Engineer: The target is the probable S-adenosyl-L-methionine-binding protein MTH_1797 from Euryarchaeota: MSDMEIRIRPVGVVRSPFKTRSDAPAQGRFSSEESEIHIFPEYLDAVDGLELFSHIFVLYWLHLAERNVLRVVPRGKRKKRGVFSTRAPARPNPVGLCLVELLECGEILRVRGLDALDGSPVIDIKPYYEDIDSLGF

The starting design is a 74-residue minibinder: MRITSDGVYILEYDAEEHPRNRAVVARRRGVADPTSDAALQALIAYMAGVAPPDFESTAELGDDGSITFRWRRR

Here is the predicted structure of the unmutated complex.
Amino acid sequence: MSDMEIRIRPVGVVRSPFKTRSDAPAQGRFSSEESEIHIFPEYLDAVDGLELFSHIFVLYWLHLAERNVLRVVPRGKRKKRGVFSTRAPARPNPVGLCLVELLECGEILRVRGLDALDGSPVIDIKPYYEDIDSLGF
Amino acid sequence: MRITSDGVYILEYDAEEHPRNRAVVARRRGVADPTSDAALQALIAYMAGVAPPDFESTAELGDDGSITFRWRRR
Repeated sequence: MSDMEIRIRPVGVVRSPFKTRSDAPAQGRFSSEESEIHIFPEYLDAVDGLELFSHIFVLYWLHLAERNVLRVVPRGKRKKRGVFSTRAPARPNPVGLCLVELLECGEILRVRGLDALDGSPVIDIKPYYEDIDSLGF
Repeated sequence: MRITSDGVYILEYDAEEHPRNRAVVARRRGVADPTSDAALQALIAYMAGVAPPDFESTAELGDDGSITFRWRRR
């Protein structure tokens, strides 16, 4: 019986105006800043049809984040909590999640509202479906 | 992809991945022969364009037919 290893290959790289964490907005979705996602050649076919959506989720790697953190004090709070009850970047698998507006689609995706640092590896992209992803509150 | 502790991005296409991805880029750039030097240069240019603008991209062909890209901050 062989062991299973989970391997994730980045599909592209973020180019953004944010060089350090302090440059990035606290809530990316409310930012007017634009970023690019440059897609590696082997994944270009996966972009087909993405132009039909006005909004997408971007999952990206927080490549500068600390990984041996299970509990943090959330911003504006006083007590530590488990990282899964927060969106803190320091966590066992530092995956960023950002809902963005898709402005242009091609080898380069131009988006608005991405909070990722310049050079962040992109893990995956999923379309936003209001009837599935909206809670209706 | 690997990102070293001093911030170098290392991206490798192995001997099977390299010709496939070179062919993808060749097709999108209108290069008829995916085995040509023009197709290789198109792949190298594509990967350099993915790198952030303050990084320099270099490419190294392996003896086994792989290709490795390194991005270093200028």

How does it sit?

Analyst: Structures and outcomes here are computed rather than measured, with binding judged from predicted interfaces. I'll mark target residues as such; all others are the binder's. Two helices and several strands gather around a target loop carrying F40, P41 and E42. On the first helix, E17 pairs with target R9, while R28 and R29 pair with target E107. The loop after the second helix lies near target R15 and D118.

Engineer: The first round is L43F, in the second helix. What happens?

Analyst: The prediction is essentially unchanged. Leucine grazes target P41 and phenylalanine rests against it, but other contacts shift, and Y13 loses its hydrogen bond to target E42. The gains and losses may cancel. The starting design remains the running best.

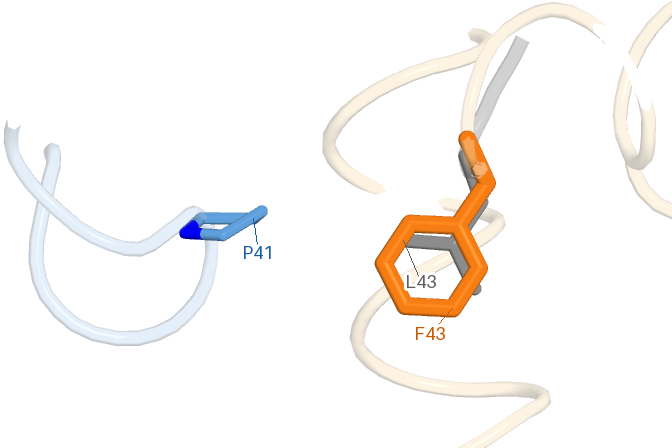
L43F beside target P41, with the old side chain gray, the new one orange and the target's residues blue. Only one of the repeated predictions is pictured each time, with dashes for its possible hydrogen bonds; the description keeps to bonds found in a majority of the models.

Engineer: What about D14T, in the loop after the second strand?

Analyst: It comes out ahead in the prediction and becomes the running best. Neither residue keeps a steady contact with the target, so the contacts don't explain the gain.

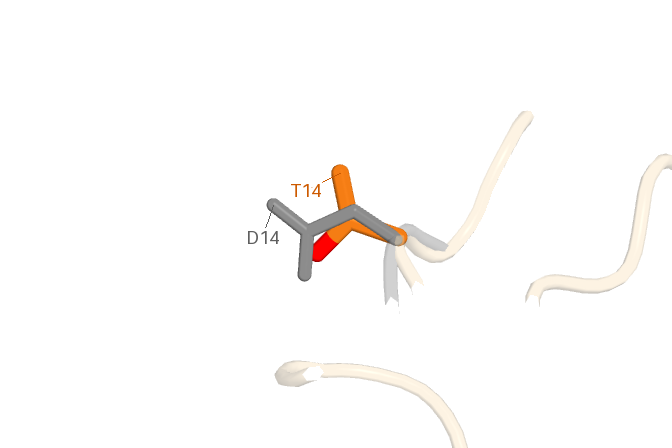
D14T, with no target residue near enough to be drawn.

Engineer: And Y46R, in the second helix?

Analyst: The predicted effect is strongly negative. Tyrosine hydrogen-bonds to the backbone of target I39 and lies against target P41 and L44. With arginine, the binder cannot be placed reliably. A flexible, charged chain probably cannot replace a ring on this nonpolar patch.

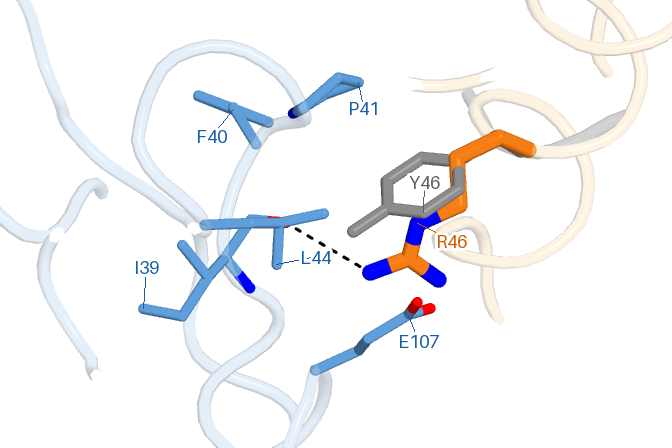
Y46R among target I39, F40, P41, L44 and E107.

Engineer: How does L11Y fare, on the second strand?

Analyst: It finishes about level with the running best. Tyrosine preserves leucine's packing against target F40 and adds a hydrogen bond to target E42. That bond may only repay the cost of displacing water. Leucine stays.

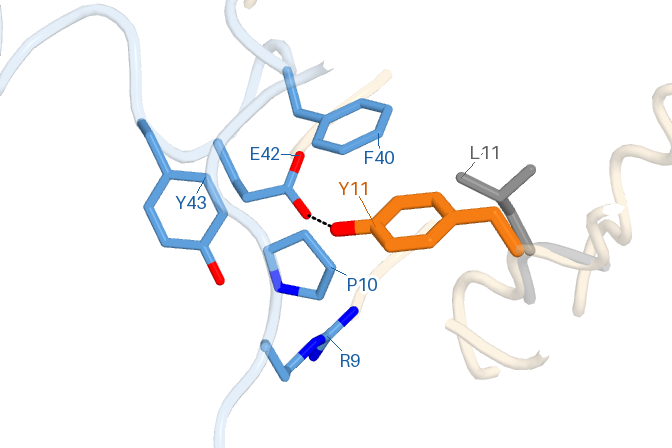
L11Y with target R9, P10, F40, E42 and Y43.

Engineer: Next is N21R, in the first helix.

Analyst: That falls far behind in the prediction. Asparagine sits against target E42, whereas the arginine variant has no dependable pose. The longer chain may be hard to accommodate, despite its complementary charge.

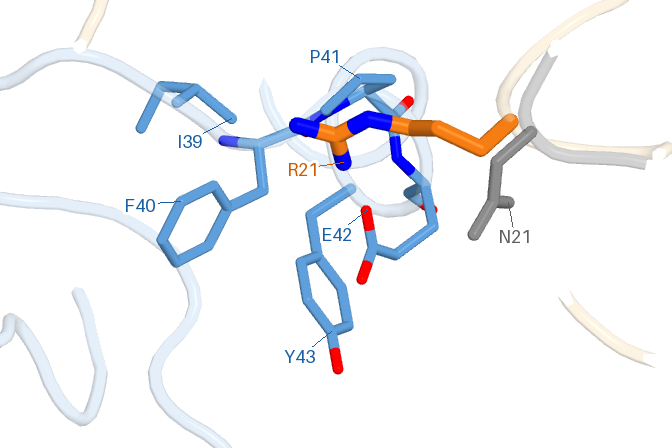
N21R laid onto the earlier design's pose, near target F40, P41 and E42.

Engineer: What does V50A do in the second helix?

Analyst: Its predicted effect is positive, so it joins D14T in the running best. Valine touches target V13, H38 and F40; alanine retains only the histidine contact. Perhaps the smaller side chain lets the helix settle more comfortably.

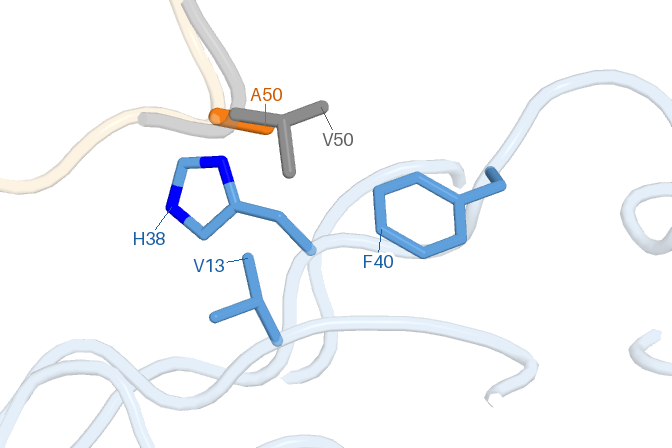
V50A facing target V13, H38 and F40.

Engineer: Back in the first helix, what about R28F?

Analyst: The design comes out far behind, with no trustworthy predicted placement. Arginine packs against target L44 and E107 and forms a salt bridge with the latter. Phenylalanine offers a nonpolar surface but no positive charge, which likely matters beside that glutamate.

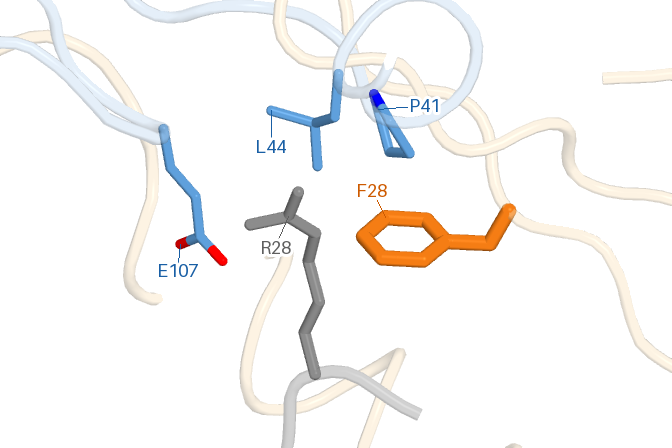
R28F laid onto the earlier design's pose, with target P41, L44 and E107.

Engineer: And the neighbouring mutation, R29E?

Analyst: It has a large negative effect in the prediction. The salt bridge to target E107 gives way to two negative charges close together, so repulsion plausibly replaces attraction.

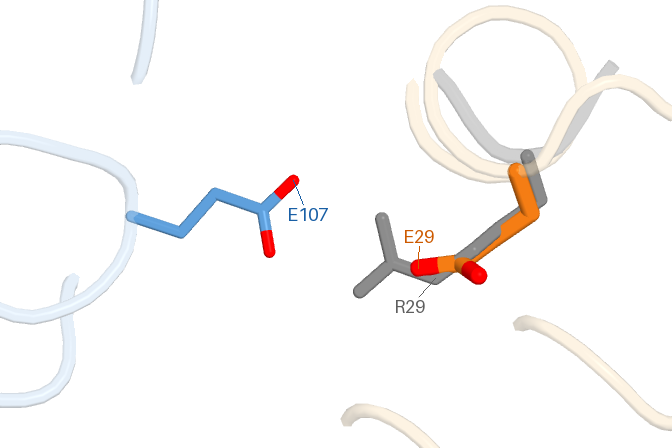
R29E beside target E107.

Engineer: How about A51E, in the loop after the second helix?

Analyst: The prediction puts it far behind the running best. Both alanine and glutamate only brush target R15. Y46 loses its packing with target F40, but that also happens with the neutral L43F, so the contacts leave this drop unexplained.

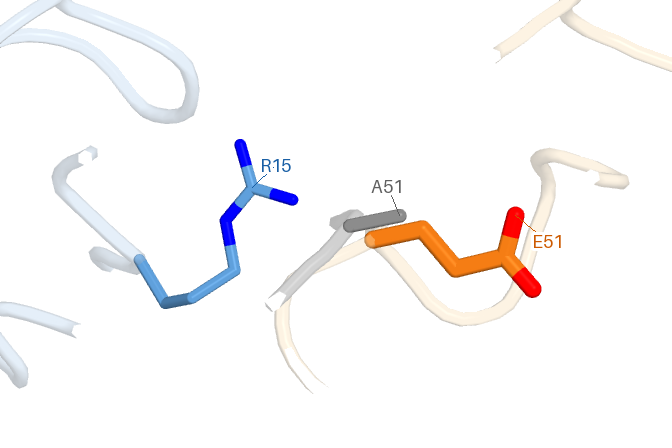
A51E near target R15.

Engineer: What follows from E17A, in the first helix?

Analyst: A strongly negative predicted effect. Alanine cannot make glutamate's salt bridge to target R9, and the binder's placement becomes uncertain. This suggests that the charge pair helps position the helix.

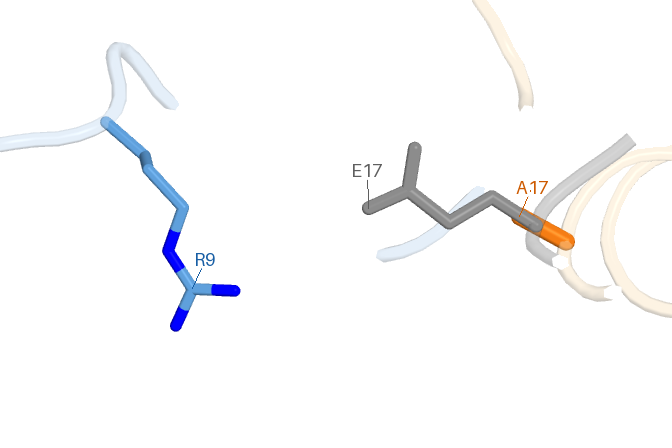
E17A with target R9.

Engineer: This round is P52N, in the loop after the second helix.

Analyst: It makes no appreciable difference to the prediction. Proline skims target R15, D118 and G119, while asparagine hydrogen-bonds to target D118. Losing proline's rigidity may offset the new bond. The mutation is not kept.

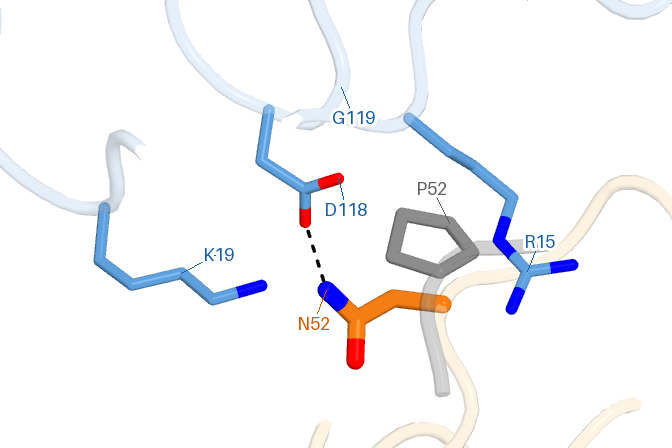
P52N among target R15, K19, D118 and G119.

Engineer: And P53S, one position along?

Analyst: Serine comes out ahead in the prediction and is carried forward with D14T and V50A. Proline makes only glancing contact with target R15 and D118. Serine hydrogen-bonds to target K19 and D118, and its backbone also bonds to that aspartate. Its hydroxyl and backbone NH, both absent in proline, seem suited to this polar patch. Meanwhile, P52 settles against target G119, and D54 no longer sits near the like charge of target D118.

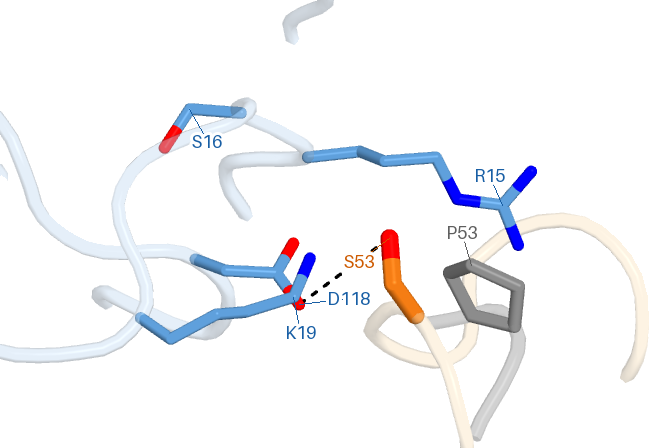
P53S with target R15, S16, K19 and D118.

Engineer: What about A48M, in the second helix?

Analyst: The predicted effect is sharply negative. Neither residue touches the target consistently, so the cause appears indirect. V24 shifts from target P41 to target L44, E17 loses its bridge to target R9, and G49 loses a backbone hydrogen bond to target H38. The added bulk may disturb how the helices sit.

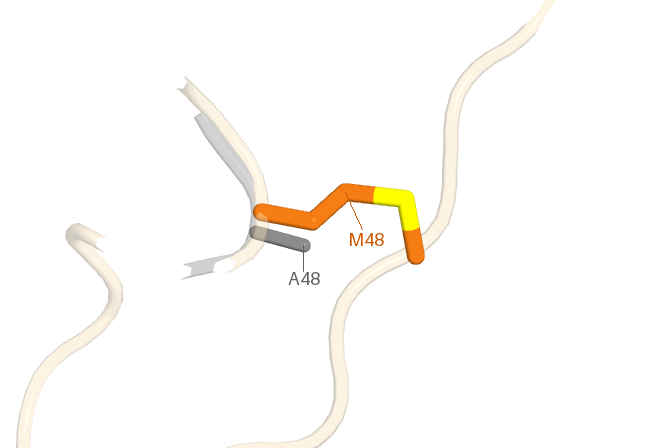
A48M, with no target residue within drawing distance.

Engineer: N21R comes up again, now in a design that includes V50A and P53S. How does it do?

Analyst: It again lands far behind in the prediction. This time arginine keeps asparagine's packing against target E42 and adds a salt bridge to it. However, E17 loses its bridge to target R9, Y9 its hydrogen bond to target H63, and R28 its packing with target E107. Both rounds suggest that fitting arginine here disrupts the wider interface.

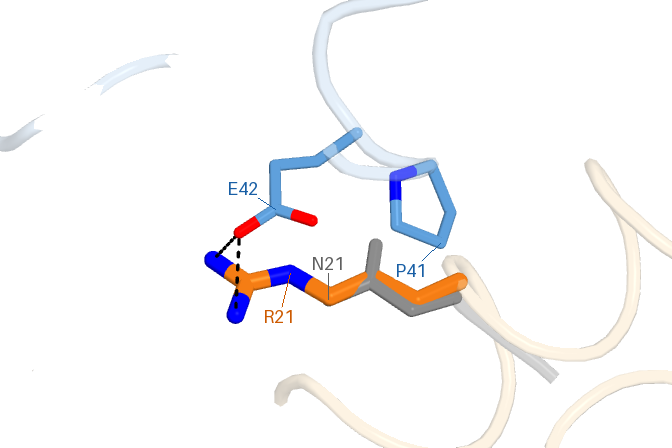
N21R beside target P41 and E42.

Engineer: On the second strand, what does L11N do?

Analyst: Its effect is heavily negative in the prediction. Leucine rests on target F40, which asparagine scarcely reaches. Y46 also parts from that ring, and hydrogen bonds to target H38 and K19 disappear. Since tyrosine is tolerated, position 11 seems to need a sizeable hydrophobic surface.

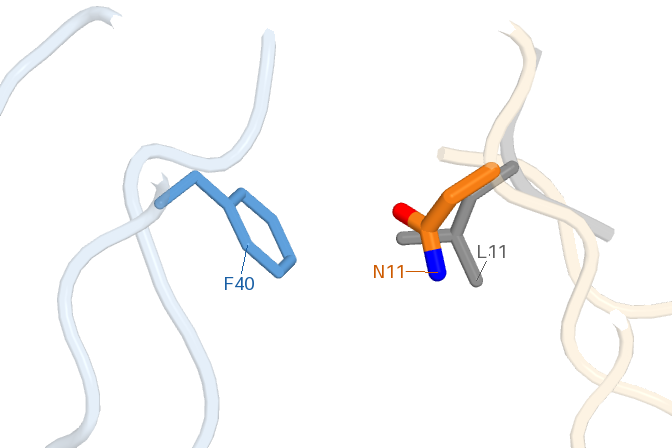
L11N next to target F40.

Engineer: And E17D, in the first helix?

Analyst: That comes out behind in the prediction. Aspartate keeps the charge but has no steady target contact, so the bridge to target R9 goes, as does R28's bridge to target E107. Taken with E17A, this implies that reach matters as well as charge.

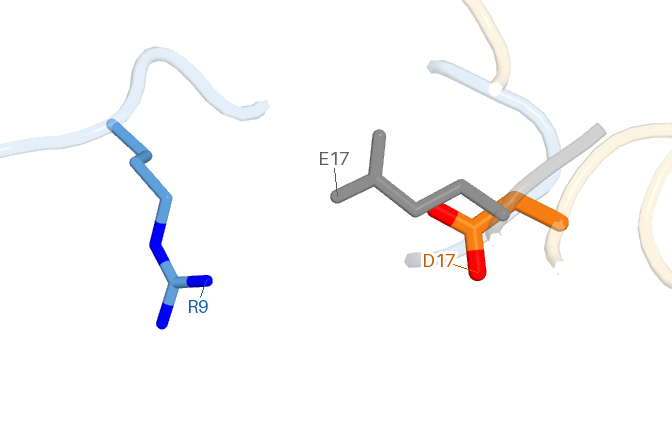
E17D with target R9.

Engineer: What about R29Y, in the same helix?

Analyst: The predicted effect is negative. A hydrogen bond to target E107 replaces the salt bridge. The setback is smaller than with R29E, consistent with a preference for positive over neutral, and neutral over negative.

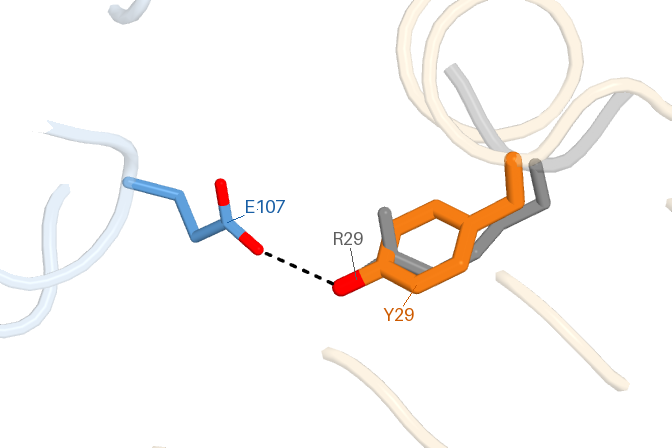
R29Y beside target E107.

Engineer: Which design is best overall?

Analyst: The one carrying D14T, V50A and P53S. It comes out far ahead of the start in the prediction, and its interface is modelled with confidence.

Its sequence is: MRITSDGVYILEYTAEEHPRNRAVVARRRGVADPTSDAALQALIAYMAGAAPSDFESTAELGDDGSITFRWRRR

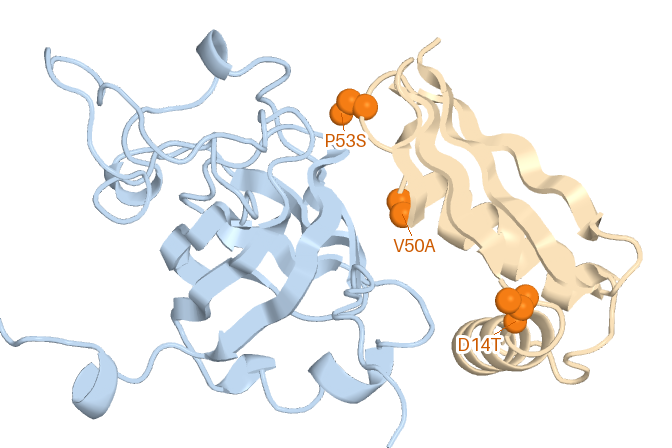
The whole final complex, with the target pale blue, the binder pale orange and the side chains that differ from the start as orange spheres.

Engineer: So what does this target want from a binder?

Analyst: The predictions favor nonpolar packing around target F40, P41 and L44, with tyrosine at binder position 46 and leucine or tyrosine at 11. M1, V24, V25, M47 and W71 also line that surface, though no round changes them. Around it, they favor charge pairs: a full-length glutamate at 17 for target R9, and arginines at 28 and 29 for target E107. They also prefer a small alanine at 50, a hydrogen-bonding serine at 53 for target K19 and D118, and, for unclear reasons, threonine at 14.

They weigh against arginine at 21 or 46, methionine at 48, glutamate at 51, a small polar residue at 11, and giving up any of those charge pairs. An added hydrogen bond or salt bridge is not by itself enough to improve predicted binding, especially when existing contacts are lost to make room for it.